# A nanobody against a Fur family transcriptional regulator from Bacteroidales

The target is a Fur family transcriptional regulator from Bacteroidales, possibly one domain of it, and the binder is a nanobody. Residues are numbered sequentially along each chain as shown.

Target: MATVNKIRDAGLKVTPQRKSVYEVMMRLRHATVDEIIAGVQKKDSSMTLSTIYRILDTFCKAGILGSAEISGW

Starting nanobody: QVQLQESGGGLVQAGGSLRLSCAASGITGDVDAAAWYRQTPGKQRERIAIIGLKDQTDYVDSVKGRFTISRDDAKNTMYLQMNSLIPEDTAVYYCNLVQVIRGRASSFWGRGTQVTVSS

Structure prediction before any mutation:
């Protein structure tokens, strides 16, 4: 619910992949990008590095990411 | 207790090659991702290469085509092959291993190895 609202309020289509990345970001809190990648791929083994990077970049451009939520982005 | 041991750093002339190794001991369970970082004085540590699930890899643009990350799961060892070195590659290089257990991440770091590229 909160995940869907955060993505939608940023003007983004809500997809299972975007939800998965956002949920891992919030669960890990202040994780490095590498920790986010590891967490996402462990949760969803079909998720590729390129897809995760695209989603994180999209979140950054949409204002979801760029706070202290992810170390080193 | 996890310990990482880096080796293979040193002094090399521009255009040369080095191979870094990162041997892990005390690992319990799977390593979910592994990465190489580097740091120059006065700058933040930069991740330059990562290897993840199914040996998928990614690199920052400044090292693409010159550096290759790999690993040998049987030896719990990660490698960085560095070719066509330039003085800008001079830095302390760190290995990083990530484990995720029940939605929590643990990062383990090596002590770093100096790479110096002279012109």
């Amino acid at each position: 619910m909160a995940t869907v609202n955060k993505i939608r309020d940023a003007g983004l289509k809500v997809t299972p992949q975007r939800k998965s990345v956002y949920e891992v970001m919030m669960r890990l809190r202040h994780a490095t990008v590498d920790e986010i990648i590891a967490g996402v791929q462990k949760k969803d083994s079909s998720m590729t590095l390129s897809t995760i990077y695209r989603i994180l970049d999209t979140f950054c451009k949409a204002g979801i990411l760029g706070s202290a939520e992810i170390s080193g982005w | 207790q996890v310990q990482l041991q880096e080796s293979g750093g040193g002094l090399v002339q521009a255009g040369g090659s080095l191979r870094l190794s990162c041997a892990a001991s005390g690992i319990t369970g799977d390593v979910d991702a592994a990465a190489w970082y580097r740091q120059t004085p006065g700058k933040q540590r930069e991740r330059i290469a990562i290897i993840g699930l199914k040996d998928q890899t990614d690199y920052v643009d400044s090292v693409k085509g010159r550096f290759t990350i790999s690993r040998d799961d049987a030896k719990n060892t990660m490698y960085l092959q560095m070719n066509s070195l330039i003085p800008e590659d001079t830095a302390v290089y760190y290995c990083n291993l990530v484990q995720v257990i029940r939605g929590r991440a643990s990062s383990f770091w090596g002590r770093g190895t100096q790479v110096t590229v002279s012109s």

Every structure here is a computer model, and every binding effect is a prediction scored from those modelled interfaces, not a measurement.

Design 1. The change is I50Y + L53N + Q56V + T57E, all in CDR2 of the starting nanobody, which is the first incumbent. The variant's predicted grip on the target is much looser than before, so the incumbent stays. In the incumbent, I50 lies against target D34 and I37, L53 contacts Q41 and S45 and makes a backbone H-bond to Q41, and the Q56 side chain H-bonds to the backbone of L49. T57 only grazes L49. The model finds no dependable placement for the four replacements. One plausible factor is that V56 cannot form the H-bond that Q56 made, but the changes came together and none can be singled out.

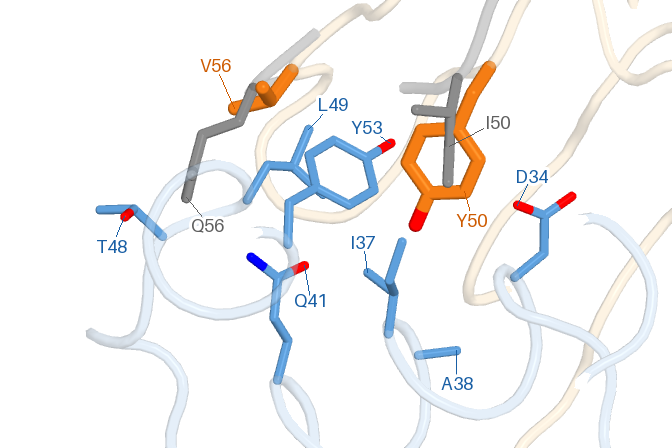
Close-up of I50Y and Q56V near target residues D34, I37, Q41 and L49, with the old side chains in gray, the new ones in orange and the target in blue. In every panel, a dashed line is a polar contact in that particular model; the discussion ignores those that don't recur across predictions.

Design 2. The change is G52H + D58S in CDR2 with G103E + R104K in CDR3, on the same incumbent. Flag on this set: possible affinity loss, of plain size, by prediction. The incumbent is kept. H52 now reaches target I37 and L49, where G52 made only slight contact with Q41, and E103 forms a salt bridge with R27. Against that, S58 loses D58's packing on Y53, L53 loses its backbone H-bond to Q41 and its contact with S45, and V98 drops A38. K104, like R104, only grazes L28. The likely lesson is that a new charge pair at the edge need not repay contacts lost elsewhere.

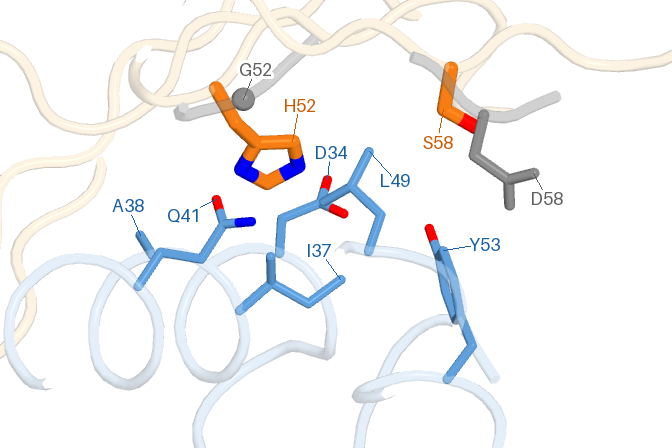
Close-up of G52H and D58S, with target residues I37, Q41, L49 and Y53 among those drawn.

Design 3. The change is L53F in CDR2 with V100G + S107N in CDR3. For this variant, predicted binding to the target probably deteriorates, and by a large margin, so the incumbent remains. Before the change, L53 sits by target Q41 and S45, V100 packs against A38, G39 and K42 while its backbone H-bonds to K42, and S107 H-bonds to E35. Afterwards the model cannot place any of the three reliably. Glycine has no side chain to fill the space V100 occupied, which may contribute, though F53 and N107 are equally open to blame.

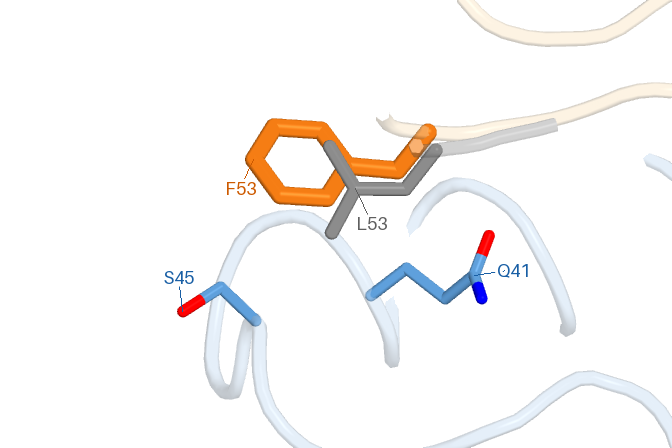
Close-up of L53F beside target residues Q41 and S45.

Design 4. The change is D32L in CDR1, Q56M in CDR2 and R104K in CDR3. The variant's grip on the target is predicted to be far looser than before, and the incumbent stands. D32 had paired its negative charge with the positive charge of target K42, and Q56 had contacted T48 and L49 with an H-bond to the L49 backbone. R104 had little contact to lose, just a brush with L28. No trustworthy docked arrangement emerges for the new residues. A reasonable inference is that leucine's lack of charge leaves K42 without its partner.

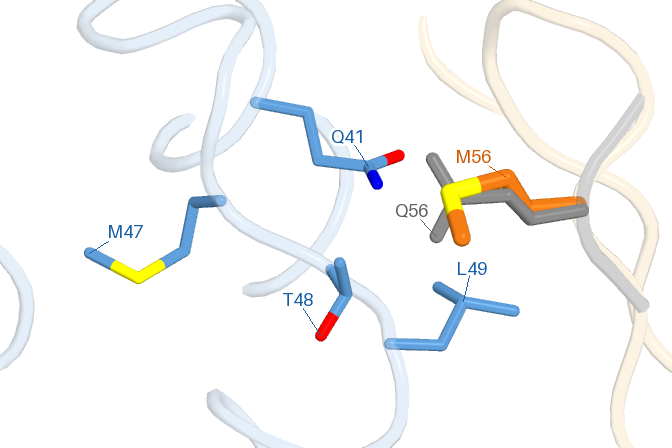
Close-up of Q56M laid onto the earlier design's pose, near target residues Q41, M47, T48 and L49.

Design 5. The change is A35L in CDR1, G52E + Q56G in CDR2 and V98W in CDR3. Flag on this combination: possible affinity loss, and a large one in the prediction. Nothing is carried forward. In the incumbent, A35 and G52 are small residues that lightly touch target D34 and Q41, Q56 holds T48 and L49, and V98 packs on E35 and A38. With the replacements, the model loses confidence in the whole arrangement. Leucine and tryptophan are much bulkier than the residues they replace, so crowding is a fair guess, but the loss of the Q56 side chain could matter as much.

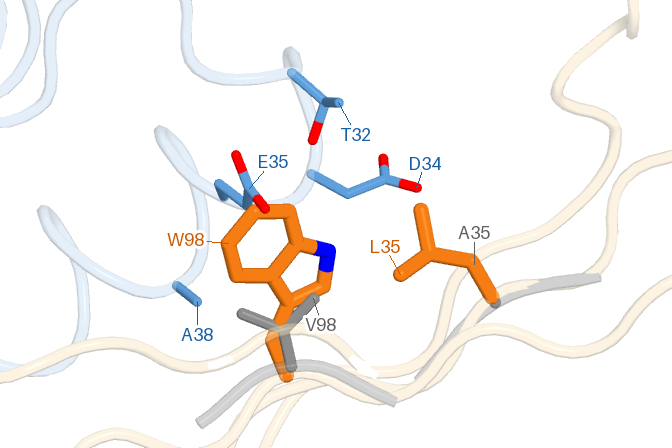
Close-up of V98W and A35L laid onto the earlier design's pose, near target residues T32, D34, E35 and A38.

Design 6. The change is G52L + Q56E in CDR2 with V98I in CDR3. For this variant, predicted binding to the target probably improves, by a plain margin, and it becomes the new incumbent. L52 now packs on target I37, Q41 and L49, where G52 had merely touched Q41. E56 keeps the side-chain H-bond to the L49 backbone and adds one to Q41, though it no longer packs on T48. I98 rests on D34 and E35 instead of E35 and A38. Elsewhere K54 gains S45, D58 shifts from Y53 to L49, and L53 loses its backbone H-bond to Q41 and its S45 contact. A likely contributor is the new nonpolar side chain at 52 meeting nonpolar I37 and L49, but the three changes were never separated.

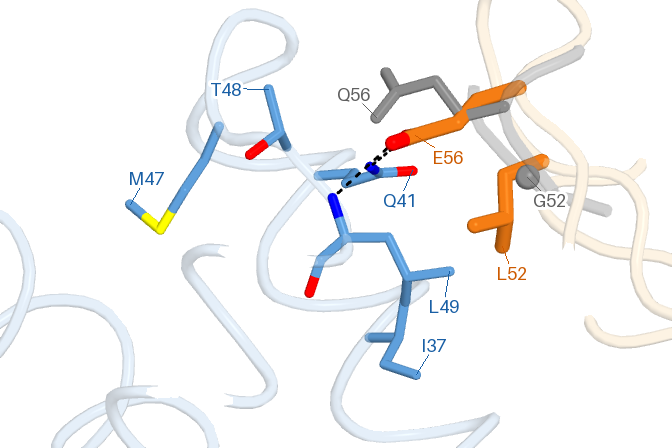
Close-up of Q56E and G52L, with target residues I37, Q41, T48 and L49 among those drawn.

Design 7. The change is D32L in CDR1, K54Y + E56K in CDR2 and A105T in CDR3, now on the incumbent carrying L52, E56 and I98. The variant's predicted grip on the target is much looser than before, and it is set aside. The residues replaced were all in use: D32 in a salt bridge with target K42, K54 against S45, E56 H-bonded to Q41 and the L49 backbone, and A105 against L28 and E35. None of the newcomers gets a reliable position. Removing the negative charge that faces K42 is again a likely cost, with three other changes sharing the suspicion.

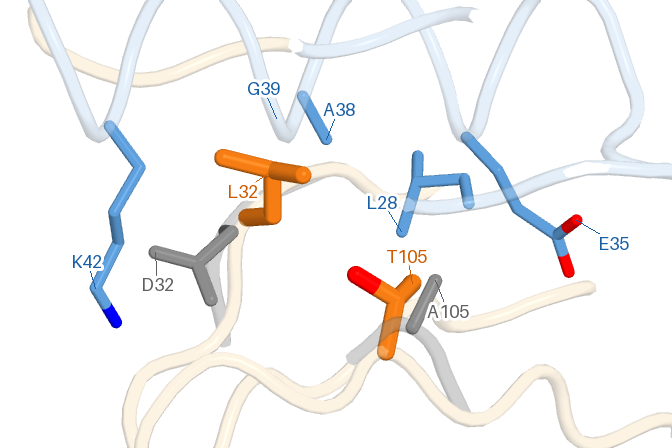
Close-up of D32L and A105T laid onto the earlier design's pose, near target residues L28, E35, A38 and K42.

Design 8. The change is K54Q + E56D + D58E in CDR2 with I98Y in CDR3. Flag on this set: possible affinity loss, predicted to be large. The incumbent is unchanged. K54 had touched target S45, E56 had H-bonded to Q41 and the L49 backbone, D58 had packed on L49, and I98 had packed on D34 and E35. The modelled interface becomes too uncertain to read. E56D keeps the charge but shortens the side chain, so it may no longer reach its H-bond partners, while Y98 brings in a larger, aromatic group. The data cannot choose between these.

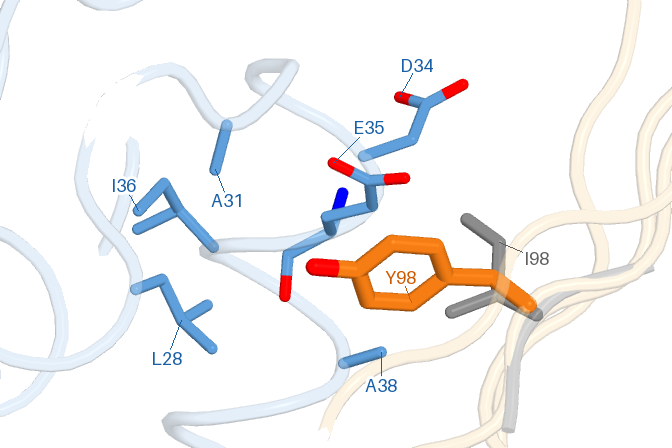
Close-up of I98Y laid onto the earlier design's pose, with target residues D34, E35 and A38 among those drawn.

Design 9. The change is D32R in CDR1, L53F + E56D in CDR2 and S107N in CDR3. For this variant, predicted binding to the target probably deteriorates, again by a large margin, and the incumbent holds. D32 had its salt bridge with target K42, L53 lay on Q41, E56 H-bonded to Q41 and the L49 backbone, and S107 H-bonded to E35. After the change there is no pose to rely on. The simplest inference is charge: R32 would set a positive group near positive K42, where the two should repel.

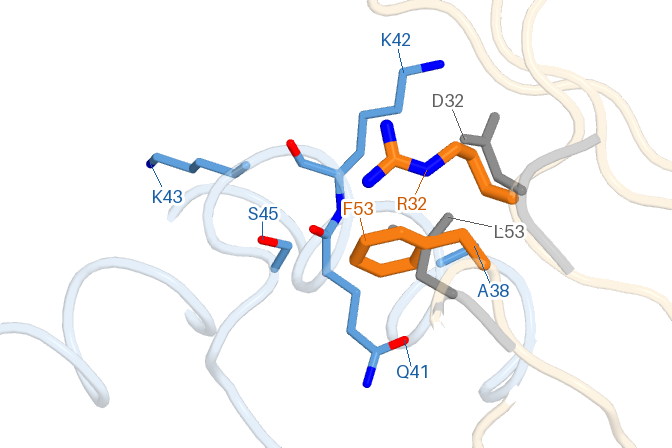
Close-up of D32R and L53F laid onto the earlier design's pose, near target residues A38, Q41, K42 and S45.

Design 10. The change is A33V + A34S in CDR1, D55G in CDR2 and S106N in CDR3. The variant's grip on the target is predicted to be tighter than before, by a plain margin, and it replaces the incumbent. V33 packs on target I37 and A38, where A33 had only skimmed A38. Positions 34, 55 and 106 have no lasting target contact before or after. Around them, D32 and I98 gain contact with A38 and E56 regains T48, while I50 gives up D34, L52 gives up I37 and L53 gives up Q41. Valine's extra nonpolar bulk beside I37 and A38 probably helps, though the contacts cannot exclude indirect effects from the other three.

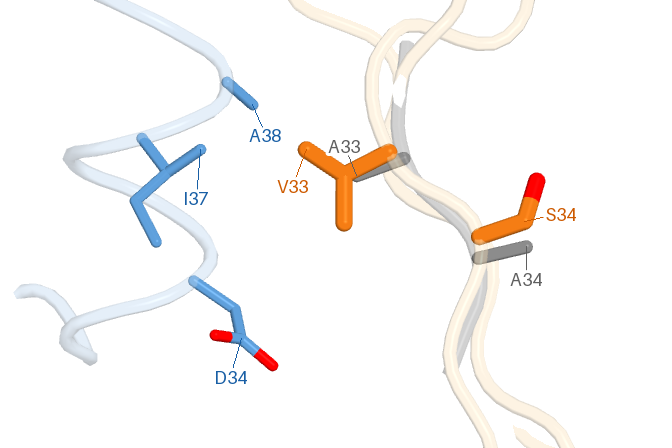
Close-up of A33V and A34S near target residues D34, I37 and A38.

Design 11. The change is I50F + D58G in CDR2 with I98L + S107R in CDR3, on the incumbent that now also carries V33, S34, G55 and N106. Flag on this combination: possible affinity loss, predicted to be large, so it is not kept. I50 had packed on target I37 and L49, and I98 on D34, E35 and A38, while D58 and S107 made only light contact with L49 and Y53 and with E35. The new side chains have no settled place in the model. Both F50 and L98 are nonpolar like the isoleucines they replace, so shape rather than polarity may be the issue there.

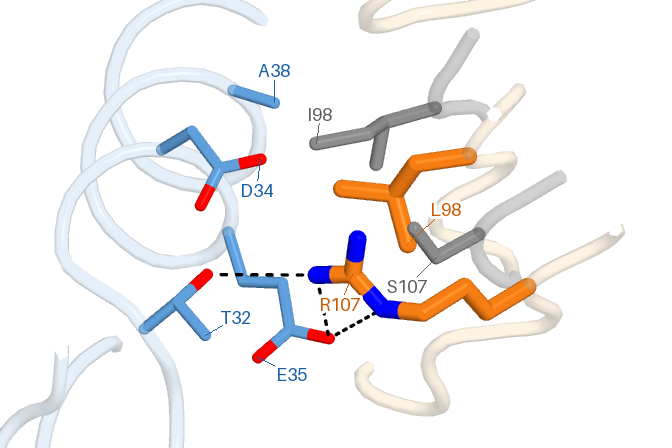
Close-up of I98L and S107R near target residues T32, D34, E35 and A38.

Design 12. The change is L52G + K54G + E56Q, all in CDR2. For this variant, predicted binding to the target probably deteriorates, by a large margin, and the incumbent stays. This time the model does give a readable interface. G52 drops the packing on target L49 and just touches Q41, and G54 loses S45. Q56 keeps every contact of E56: T48, L49 and the H-bond to the L49 backbone. I50 regains D34, and L53 regains Q41 with a backbone H-bond. Losing two side chains from the interface is a likely cost, but the contacts alone do not account for so large a drop.

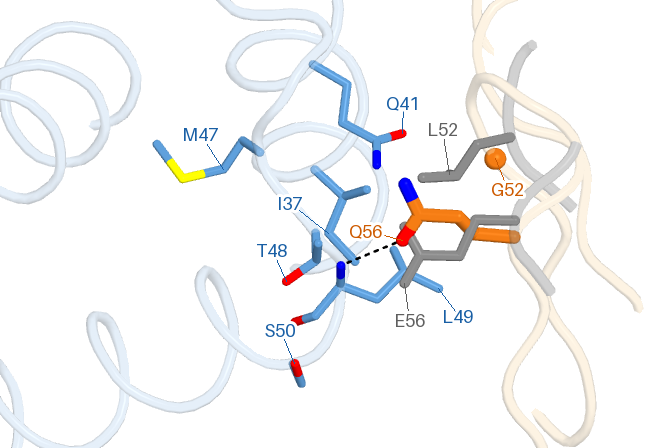
Close-up of E56Q and L52G, with target residues I37, Q41, T48 and L49 among those drawn.

Design 13. The change is L52A + E56H + T57I in CDR2 with I98L in CDR3. The variant's predicted grip on the target is far looser than before, and the incumbent is retained. L52 had covered target Q41 and L49, E56 had held T48 and the L49 backbone, T57 had just touched L49, and I98 had packed on D34, E35 and A38. The modelled complex loses its definition at all four positions. Alanine is much smaller than leucine and probably covers less of Q41 and L49, but that is only one of four candidate causes.

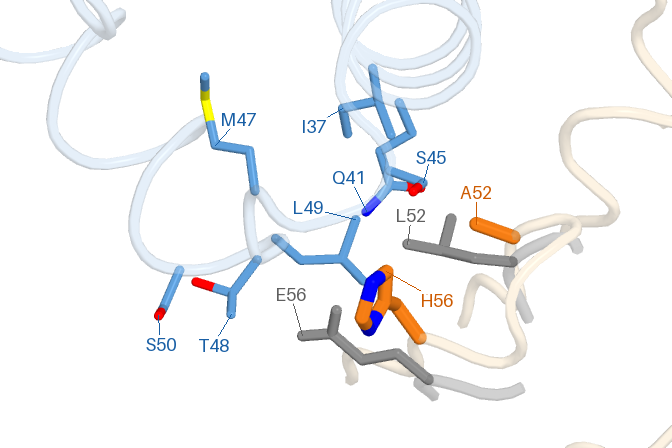
Close-up of E56H and L52A, with target residues I37, Q41, T48 and L49 among those drawn.

Design 14. The change is I50S + K54T in CDR2 with I98Y + G103A in CDR3. Flag on this set: possible affinity loss, a large one as modelled. It is dropped. I50 had packed on target I37 and L49, K54 on S45, and I98 on D34, E35 and A38, with G103 close to R27 and L28 but hardly engaged. None of these contacts can be confirmed afterwards. Serine is small and polar, a poor substitute for isoleucine against I37 and L49, and this may be part of the loss.

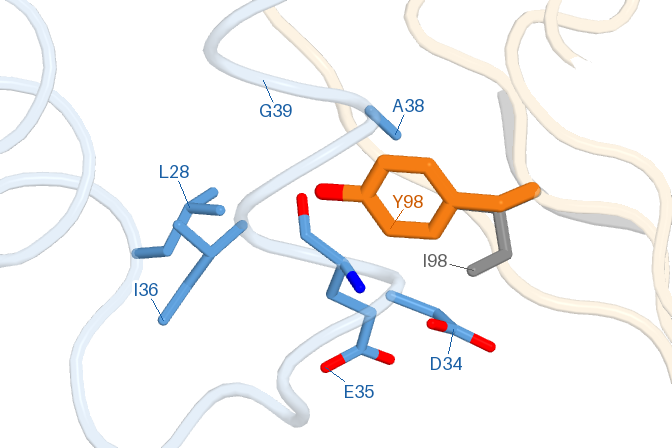
Close-up of I98Y laid onto the earlier design's pose, with target residues D34, E35 and A38 among those drawn.

Design 15. The change is E56L + D58W in CDR2 with G103Q in CDR3. For this variant, predicted binding to the target probably deteriorates, and heavily, leaving the incumbent in place. E56 had packed on target T48 and L49 and H-bonded to the L49 backbone. D58 had light contact with L49 and Y53, and G103 with R27 and L28. The model offers no firm position for the replacements. Leucine's side chain cannot H-bond, so the link to the L49 backbone should be gone, and the bulk of W58 is another possible problem.

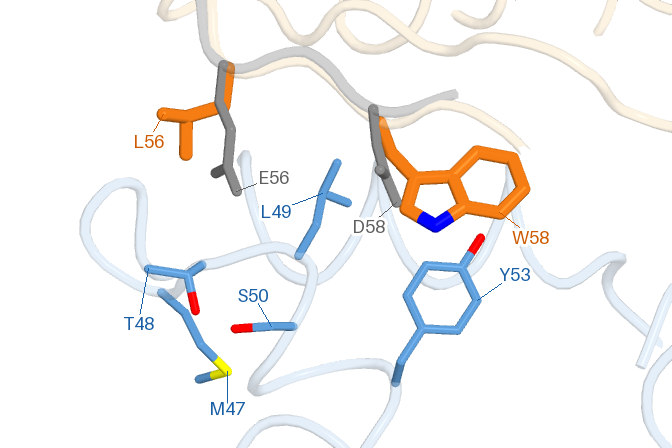
Close-up of E56L and D58W near target residues M47, T48, L49, S50 and Y53.

Design 16. The change is D32N in CDR1, D58S in CDR2 and G103R + R104L in CDR3. The variant's grip on the target is predicted to be much looser than before, and the incumbent continues. D32 had packed on target A38 and paired with K42, while the other three positions made only marginal contacts, D58 with L49 and Y53, and the CDR3 pair with R27 and L28. Nothing in the new interface can be trusted. Asparagine is close to aspartate in size but uncharged, so the salt bridge with K42 cannot form. R103 also adds positive charge near R27, and either could contribute.

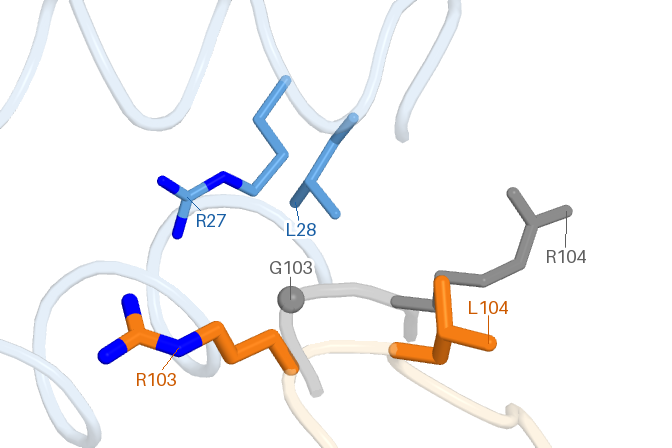
Close-up of G103R and R104L laid onto the earlier design's pose, near target residues R27 and L28.

Design 17. The change is D32Q in CDR1, K54H in CDR2 and S107Y in CDR3. Flag on this combination: possible affinity loss, predicted to be large, with nothing carried forward. The incumbent's D32 packs on target A38 and pairs with K42, its K54 packs on S45, and its S107 is only just in touch with E35. The model cannot say where the three new side chains go. Glutamine is polar but uncharged, so the most direct inference is once more the missing salt bridge to K42.

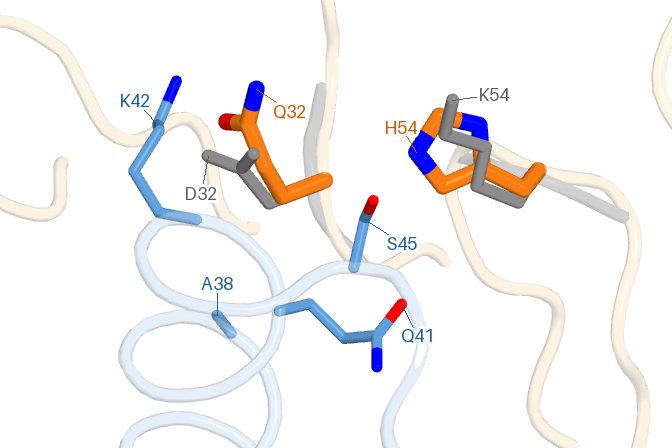
Close-up of D32Q and K54H laid onto the earlier design's pose, near target residues A38, Q41, K42 and S45.

Design 18. The change is D32E in CDR1, L52Y + D58Y in CDR2 and I98V in CDR3. For this variant, predicted binding to the target probably deteriorates, by a large margin, and the incumbent stays. D32 had held target A38 and K42, L52 had held Q41 and L49, I98 had held D34, E35 and A38, and D58 had brushed L49 and Y53. No believable pose replaces them. E32 keeps the negative charge, so charge alone does not explain this result. The two added tyrosines are bulky and may not fit, but the set does not isolate them.

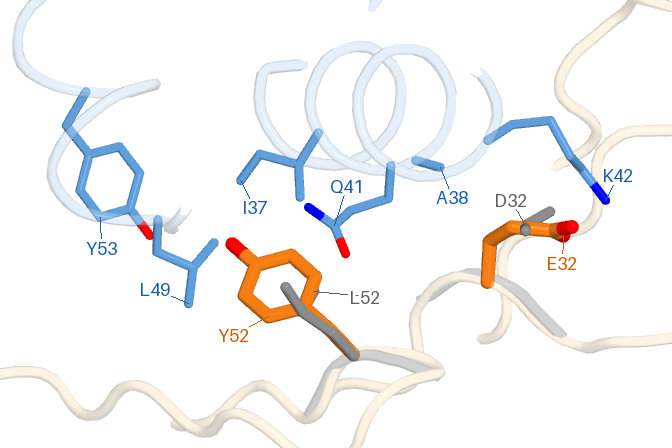
Close-up of L52Y and D32E laid onto the earlier design's pose, with target residues I37, Q41, K42 and L49 among those drawn.

Design 19. The change is L52G + E56Q in CDR2 with I98V + I101L in CDR3. The variant's predicted grip on the target is far looser than before, so the incumbent is kept. The interface is readable here, and much of it survives. V98 still packs on target D34, E35 and A38, Q56 keeps T48, L49 and its H-bond to the L49 backbone, and position 101 has no steady contact either way. L53 even gains Q41, with a backbone H-bond. The visible loss is at 52, where glycine gives up L49 and most of its hold on Q41. That is a likely cost, yet it seems too small to explain the whole drop.

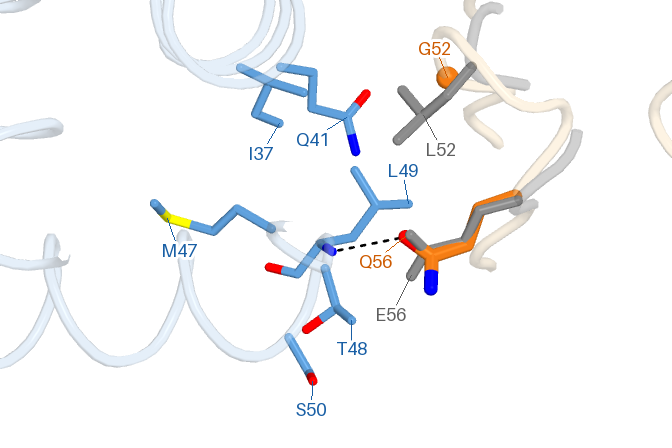
Close-up of E56Q and L52G, with target residues I37, Q41, T48 and L49 among those drawn.

The overall best is design 10, which carries A33V + A34S + G52L + D55G + Q56E + V98I + S106N and is predicted to bind far better than the starting nanobody.

Final nanobody: QVQLQESGGGLVQAGGSLRLSCAASGITGDVDVSAWYRQTPGKQRERIAIILLKGETDYVDSVKGRFTISRDDAKNTMYLQMNSLIPEDTAVYYCNLIQVIRGRANSFWGRGTQVTVSS

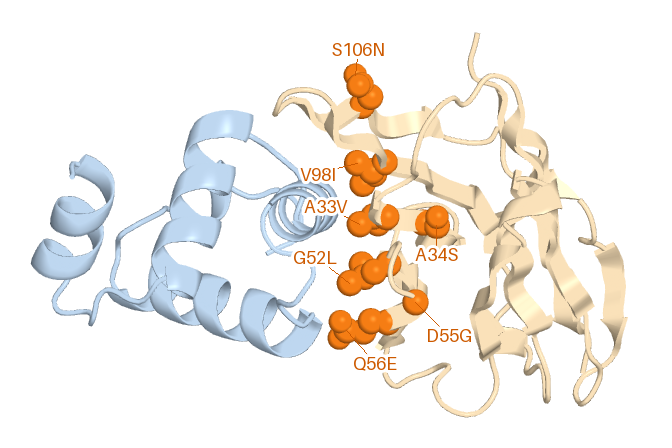
The whole final complex, with the target in pale blue, the nanobody in pale orange and the side chains that differ from the start as orange spheres.

What this target wants from a binder, as far as the predictions go, is a nonpolar center framed by a few well-placed polar contacts. The changes always came in groups, so each lesson about a single position is tentative.

In the center, the predictions favor aliphatic side chains of moderate size: V33 against target I37 and A38, I50 against I37 and L49, L52 against Q41 and L49, and I98 against D34, E35 and A38. Designs with tyrosine, phenylalanine or serine at 50, with glycine, alanine or tyrosine at 52, or with tyrosine, leucine or valine at 98 all fell behind. V100 adds packing on A38, G39 and K42 and a backbone H-bond to K42, and the one design that replaced it, with glycine, did badly.

Around that center, charge and H-bonding matter. An aspartate at 32 suits K42, and every design that replaced it, even with glutamate, was predicted to be much worse. Framework residues Y37 and R47, never altered, hold D34, and R47 also H-bonds to Y53. Position 56 needs a side chain that can H-bond to the L49 backbone. Glutamate appears in the best design, while glutamine keeps the same contacts but sits in weaker ones. K54, beside S45, is also best left alone on this evidence.

What to avoid is bulk where the binder is small or closely packed, such as leucine at 35, phenylalanine at 53 or tryptophan at 98, and positive charge facing K42. Edge contacts deserve caution too: glutamate at 103 gains a salt bridge with R27, yet its design is still predicted to be worse. Finally, a contact list is only a partial guide, since two designs that kept much of theirs were still predicted to bind far less well.